The target is the metazoan small nuclear ribonucleoprotein Sm D2, a subunit of the Sm ring in spliceosomal particles.

Target sequence: MSLLNKPKSEMTPEELQKREEEEFNTGPLSVLTQSVKNNTQVLINCRNNKKLLGRVKAFDRHCNMVLENVKEMWTEVPKSGKGKKKSKPVNKDRYISKMFLCGDSVIVVLRNPLIAGK

Starting minibinder, 72 residues: GPEDPDAPVVARSLEEMLRLMADVADSPEEFEALYRAMVRAQAERGDLSPEVRQRLDELFRRLLREIRERQR

Predicted structure:
């Protein structure tokens, strides 16, 4: 059984250190660990309705991260002025060389679906 | 590799995150932008005491100077 199932109040300092290692290698953050290890892209859904495709250069346990070579993607619905009907959604993107992403903005982090084919 | 003890990629503190930012930034301007974004995010969460902010600002100024010297 892993240290992730044991309360921290019952752990020695050595167990706490091993718990951190287990958390980053086998827990929900393992996708970020693998992105850094393998220099591969992740897809991040953010609370501001944007998606980010980029490589993780650094991160912490709160999902704060530094991303590199980021494609930021979103959709917009243009307003028609008099606004009786909404226009079709338009896909938008931009590139960001480096960015800091606050963990509070992260909904989910996924391996790029095309990574299996590289 | 990225988990090599000589090349840590997981930050365990805001100070480690700032050092990693300095390592990956391509310019002093990029490093400053990354720092300002981090500080803004932490302040909006209420997670940034004046004492911690002062330590981060000191470290930021030292690292920024090192980046500028490296590019001369």

The site lies mainly on the target's strands, across K57 to E68 and K98 to F100, and continues to C102, D104 and S105. It combines nonpolar side chains such as F59, V66 and F100 with charged ones such as K98 and D104. The binder meets it with its first two helices and the loop between them.

Structures and binding outcomes alike are computed by a model, and none is measured. Each candidate carries replacements in the parent, the best binder so far.

## Candidate 1

E3Y + R12W leaves a much weaker predicted binder, with no reliable placement on the target. Loop residue E3 has no steady contact in the parent, while R12, in helix 1, forms a salt bridge with target E20. Tryptophan cannot supply that charge, though either replacement could be responsible.

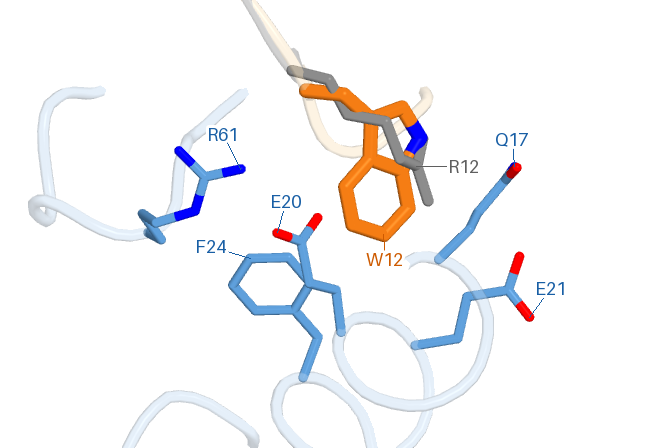
R12W near target E20, F24 and R61, with the old side chain gray, the new one orange and target residues blue. Only one of the repeated predictions is pictured each time, with dashes for its possible hydrogen bonds; the description keeps to bonds found in a majority of the models.

## Candidate 2

Predicted affinity after V9T + D26Q: sharply reduced. In helix 1, T9 still touches target V36, but the backbone hydrogen bond to target F59 is gone. In the loop, neutral Q26 only grazes target K98, where D26 makes a salt bridge. Binder L34 also loses K98, suggesting a looser hold around this lysine.

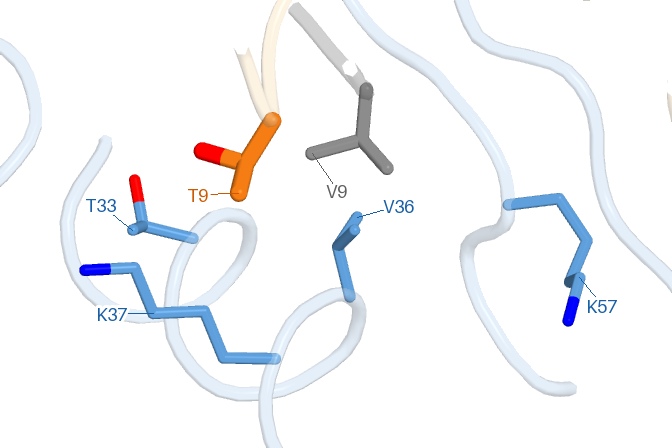
V9T beside target T33, V36, K37 and K57.

## Candidate 3

For V9E + V10I, the direction of predicted binding is steeply downward. The binder shifts, and neither new residue keeps the parent's contacts with target V36, F24 or F59. Binder A11 also loses its backbone hydrogen bond to F59. The start of helix 1 appears to let go without enough gained elsewhere.

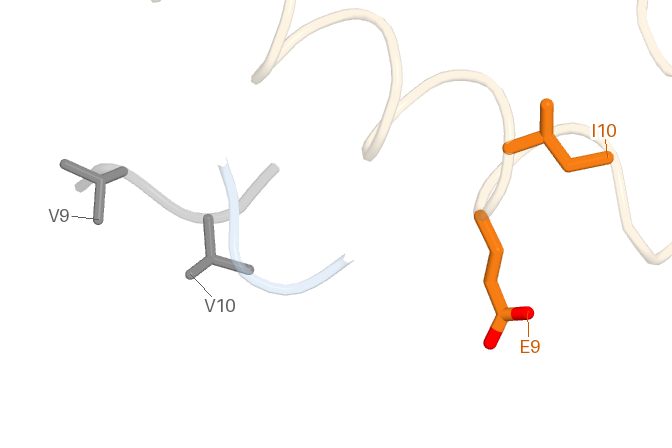
V9E + V10I, with the old binder laid onto the new pose and no target residue close enough to draw.

## Candidate 4

Engineered into the parent, M21I + R45P greatly loosens modeled binding. I21, in helix 1, rests against target V66 and F100, more contact than M21 makes. In helix 2, however, P45 gives up arginine's salt bridge to target D104. That loss, perhaps with proline's strain on the helix, is the likelier cause.

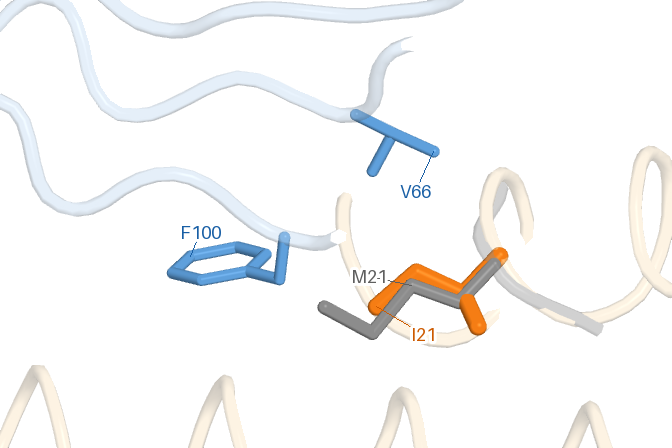
M21I beside target V66 and F100.

## Candidate 5

The model here is R12M + L20K + M38Q + R45I, and it appears to impair binding severely, leaving no dependable pose. The binder gives up the arginines that pair with target E20 and D104. It also puts polar side chains where L20 meets target A58 and M38 meets target F100. The effects cannot be separated.

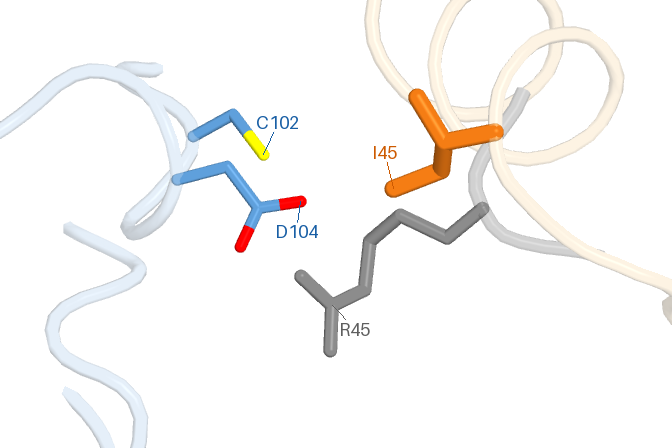
R45I near target C102 and D104, with the variant laid onto the parent's pose.

## Candidate 6

The call for P2L + E3D + V9D + A41S: predicted binding is far down. Binder positions 2 and 3 stay off the target. D9 loses valine's contacts, and neighbors V10 and A11 release target F59. In helix 2, S41 only brushes target C102, which alanine sits against. New contacts from binder M17 and V24 apparently do not compensate.

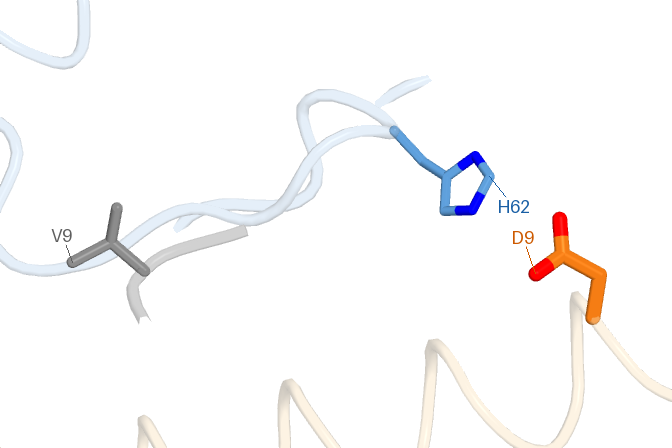
V9D near target H62, with the old binder laid onto the new pose.

## Candidate 7

L34T + Q42E makes a far weaker binder in the prediction, and the complex is no longer placed with confidence. In helix 2, L34 lies across target K98, M99 and F100, while Q42 just reaches target N64. Threonine is shorter, more polar and less suited to a helix, so it probably fills leucine's place poorly. The new charge at 42 may contribute.

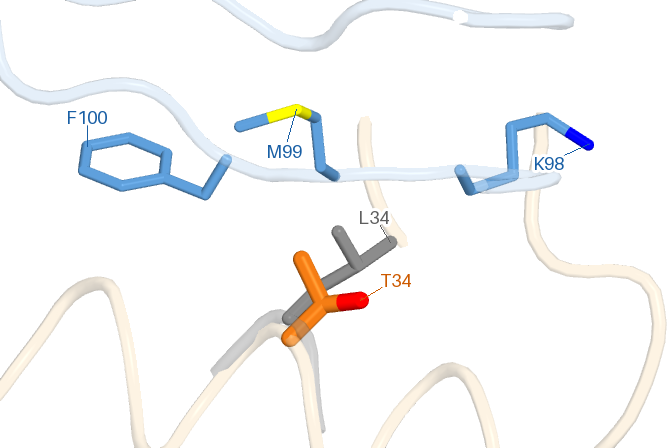
L34T near target K98, M99 and F100, with the variant laid onto the parent's pose.

## Candidate 8

Computed affinity after V10I + D47K: improved. I10 keeps valine's contacts with target F24 and F59. In the loop after helix 2, D47 has no steady partner, whereas K47 forms a salt bridge with target D104. Binder D6, L34 and R45 also gain contacts, with target K37, V66 and C102 respectively.

Turning a negative charge positive beside a target aspartate is the most plausible source of the gain, although it is not tested alone. Both replacements carry forward into the new parent.

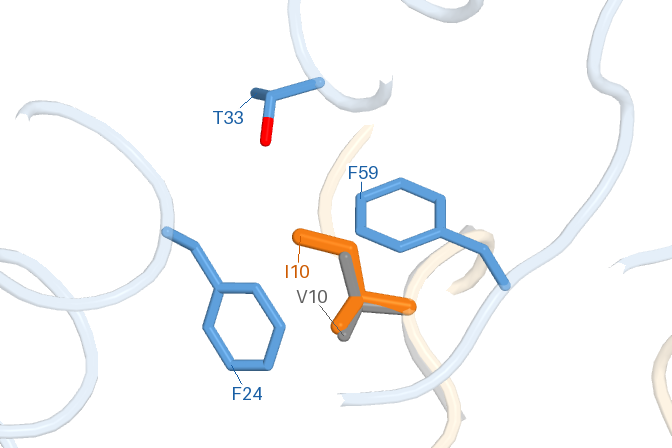
V10I beside target F24, T33 and F59.

## Candidate 9

For A11G + V24I + E30K + R45N, modeled binding heads strongly downward, and the pose moves. G11 loses the backbone hydrogen bond to target F59, and I24 loses the one to target K98. K30 puts a positive charge where glutamate pairs with K98, and N45 no longer reaches target D104. Losing polar links all along the site probably outweighs the new contacts.

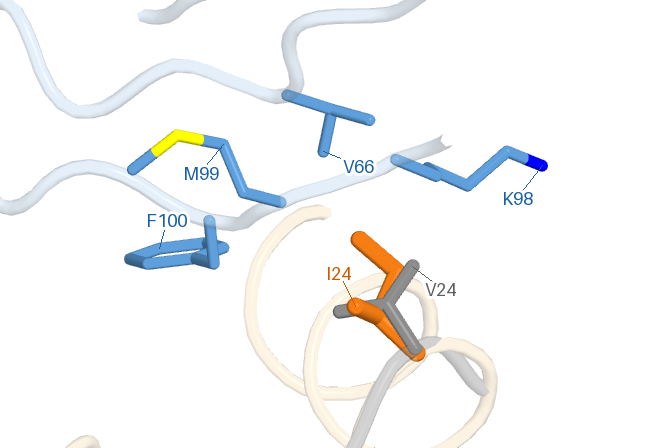
V24I near target V66, K98, M99 and F100, with the old binder laid onto the new pose.

## Candidate 10

Built into the parent, V9D + L20H + M21I + Q42F tightens predicted binding. Where Q42 only skims target N64, F42 settles against N64, F100 and C102, an aromatic ring suited to this partly nonpolar patch. H20 keeps leucine's contact with target A58, while I21 eases away from V66 and F100. Binder M17 gains target M65 and F100, and binder V24 gains V66.

D9 and I10 come off the target, so their contacts are dispensable in this setting. V9D and M21I each appear in an earlier, poorer candidate, which makes F42 an attractive but unproven explanation. All four replacements carry forward into the new parent.

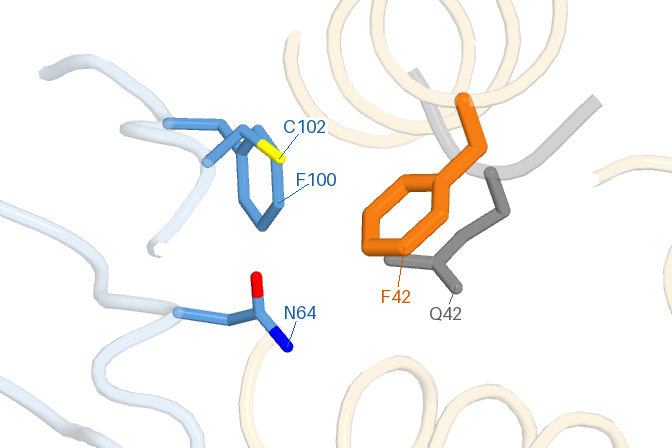
Q42F beside target N64, F100 and C102.

## Candidate 11

Modeled next is D4L + D26S + E30S + M38F, which appears to impair binding greatly and yields no trustworthy pose. D4 has no steady contact, but D26 and E30 both form salt bridges with target K98, which serines cannot replace. A rigid ring at 38 may also fit against target F100 less well than flexible methionine.

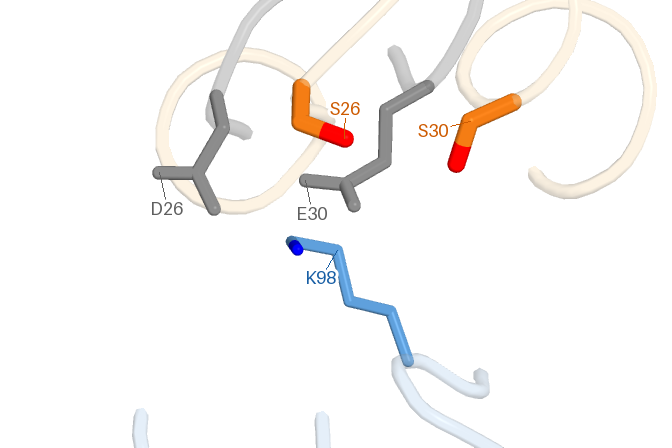
E30S and D26S near target K98.

## Candidate 12

The call for D4H + H20W + I21V + M38I: computed binding is down. W20 spreads from target A58 onto F59, D60 and N64 through V66. V21 touches target V66, I38 keeps F100, and H4 stays clear. Meanwhile binder M17 loses target D60 and M65, and binder F42 loses N64. The bulky tryptophan may be displacing useful neighbors.

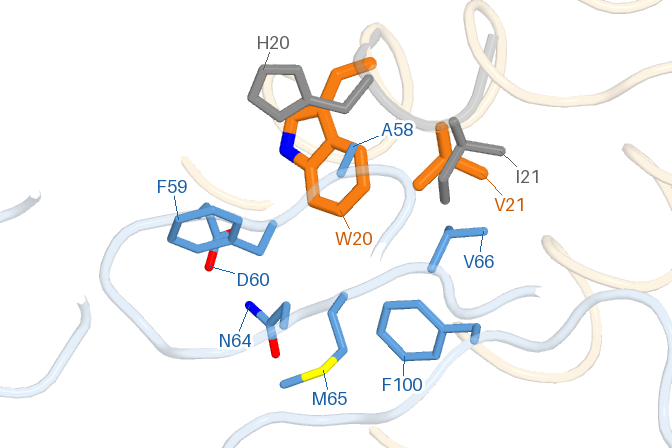
H20W and I21V beside target A58, F59, D60, N64, M65, V66 and F100.

## Candidate 13

E30Q + R45E leaves the binder much weaker by prediction. Q30 still lies against target K98 but has no charge for a salt bridge. In this parent, R45 touches target C102 and D104 and hydrogen-bonds to S105. E45 keeps only D104, setting acid against acid. Both replacements plausibly worsen the charge match.

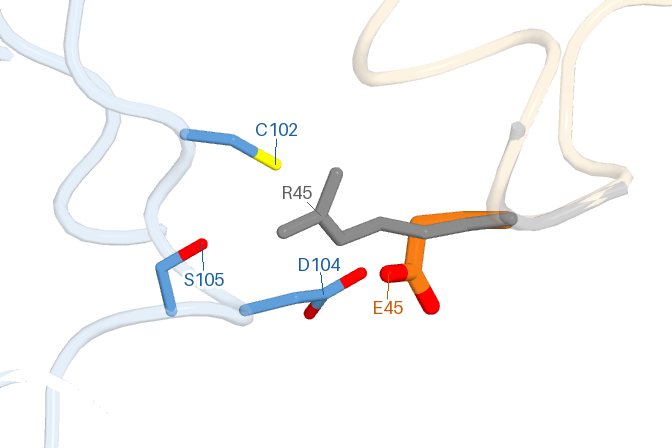
R45E beside target C102, D104 and S105.

## Candidate 14

Expected affinity after M17V + K47Q: greatly reduced. In helix 1, the shorter V17 keeps target D60 and F100 but loses N64 and M65. Q47 offers target D104 a hydrogen bond in place of lysine's salt bridge. Reach at 17 and charge at 47 may both matter.

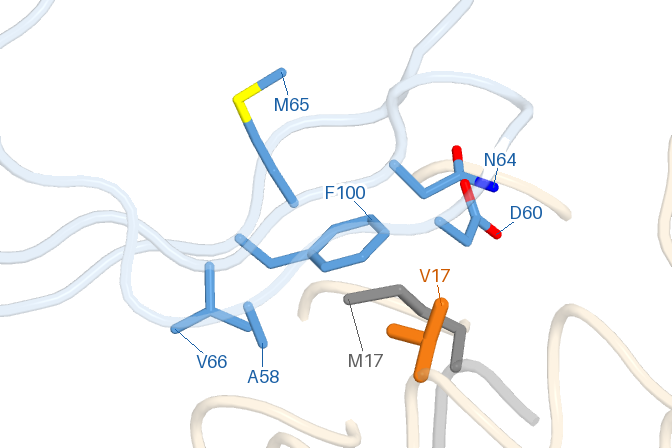
M17V near target D60, N64, M65 and F100.

## Candidate 15

For E3L + L34P, the predicted direction is sharply downward, with no settled pose. E3 has no steady contact to lose. P34 removes the leucine that covers target K98, M99 and F100, and may kink helix 2. Together with candidate 7, this suggests that position 34 needs a sizable, helix-friendly nonpolar residue.

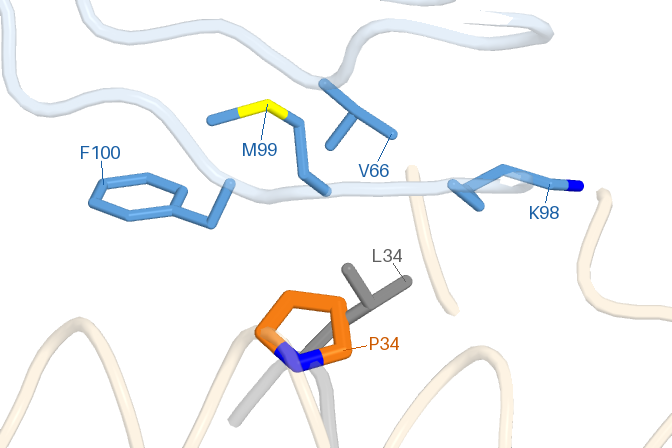
L34P near target V66, K98, M99 and F100, with the variant laid onto the parent's pose.

## Candidate 16

Introduced into the parent, D4E + V24F + D26G + R45K markedly loosens modeled binding. E4 stays off the target. F24 on the binder keeps valine's contacts and adds packing with target E68 and K98. G26, however, loses the K98 salt bridge, and K45 stays against target C102 and D104 without arginine's hydrogen bond to S105. The added bulk does not seem to repay these losses.

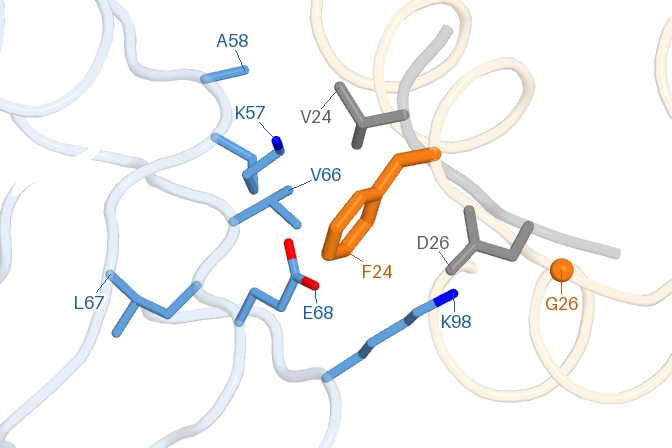
V24F and D26G near target K57, V66, E68 and K98.

## Candidate 17

This model carries A41Q + E44A, and it appears to leave binding about the same. A41 scarcely reaches target F100 and C102, whereas Q41 lies against both and hydrogen-bonds to their backbone. Position 44, also in helix 2, has no steady contact either way. The contacts do not explain the lack of gain, and the parent stays.

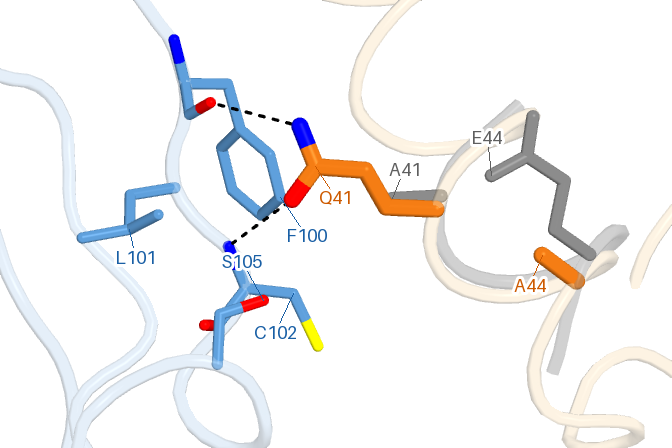
A41Q and E44A near target F100, L101, C102 and S105.

## Candidate 18

The call for P8R + A41Q: predicted binding is essentially flat. Position 8 remains off the target, and Q41 again bonds to the backbone of target F100 and C102. A similar result with a different companion suggests that glutamine is simply tolerated here, perhaps because burying its amide costs what the bonds return. Neither replacement is kept.

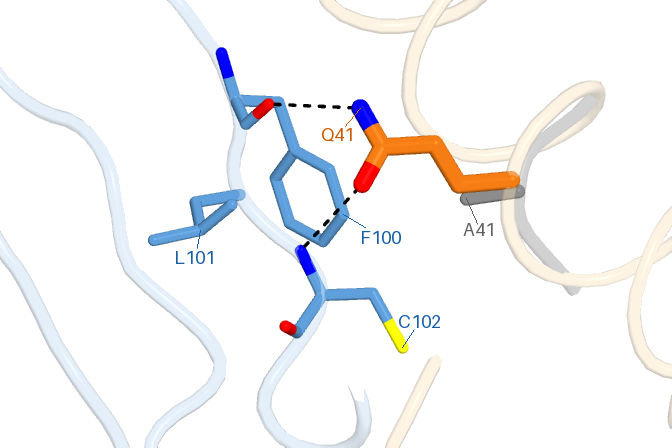
A41Q beside target F100, L101 and C102.

## Candidate 19

D26N + A37K + A41P + K47R gives a far weaker predicted binder. R47 preserves the salt bridge to target D104, and K37, like alanine, only grazes target F100. Neutral N26 loses the salt bridge to target K98. P41 touches target C102 but may distort helix 2, consistent with binder L34 losing F100 and binder F42 losing N64.

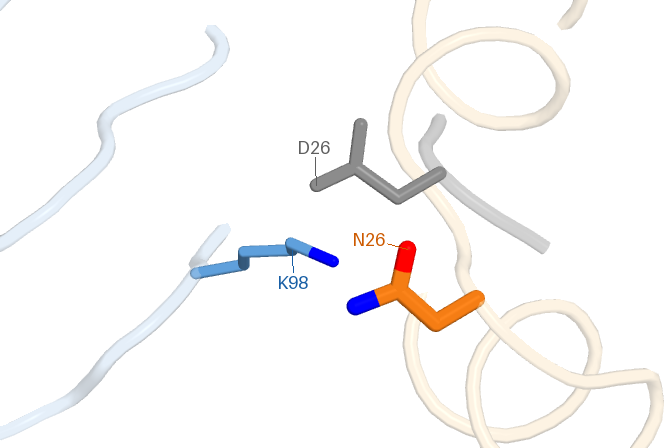
D26N near target K98.

## The final design

Candidate 10 is the best overall. It differs from the start by V9D + V10I + L20H + M21I + Q42F + D47K and is predicted to bind better, with a confidently modeled interface.

Final sequence: GPEDPDAPDIARSLEEMLRHIADVADSPEEFEALYRAMVRAFAERGKLSPEVRQRLDELFRRLLREIRERQR

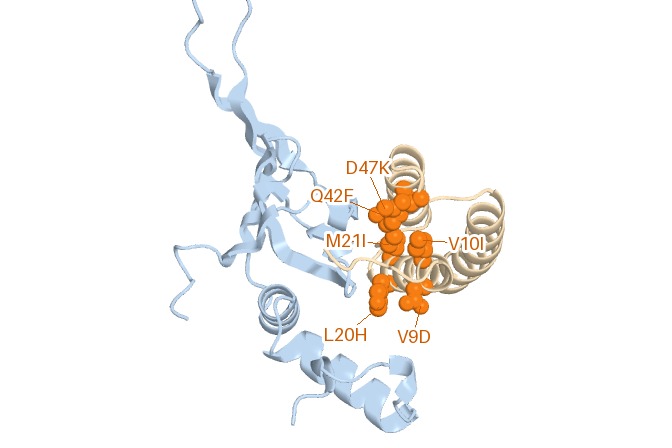
The whole final complex, with the target pale blue, the binder pale orange and side chains that differ from the start as orange spheres.

## What this target wants

The predictions favor a nonpolar center with matched charges on either side, though every preference is inferred from combined replacements. Around target F100, they favor a long, flexible M17, leucine at 34, methionine at 38 and an aromatic F42. Binder H20 meets target A58, V24 touches K57 and V66 while its backbone bonds to K98, and S13 hydrogen-bonds to D60.

On one side, target K98 is best served by acids at binder positions 26 and 30, even though D26 lies near target E68. On the other, target D104 favors positive residues, with lysine at 47 and arginine at 45, which also reaches S105. Every candidate that replaces D26, E30, L34 or R45 fares far worse in the model.

The predictions argue against removing or reversing these charges, shortening the central nonpolar side chains, and putting proline in helix 2. Contacts from binder positions 9 and 10 can be spared when the center is well filled. Extra contact alone, as from W20 or Q41, does not ensure better predicted binding.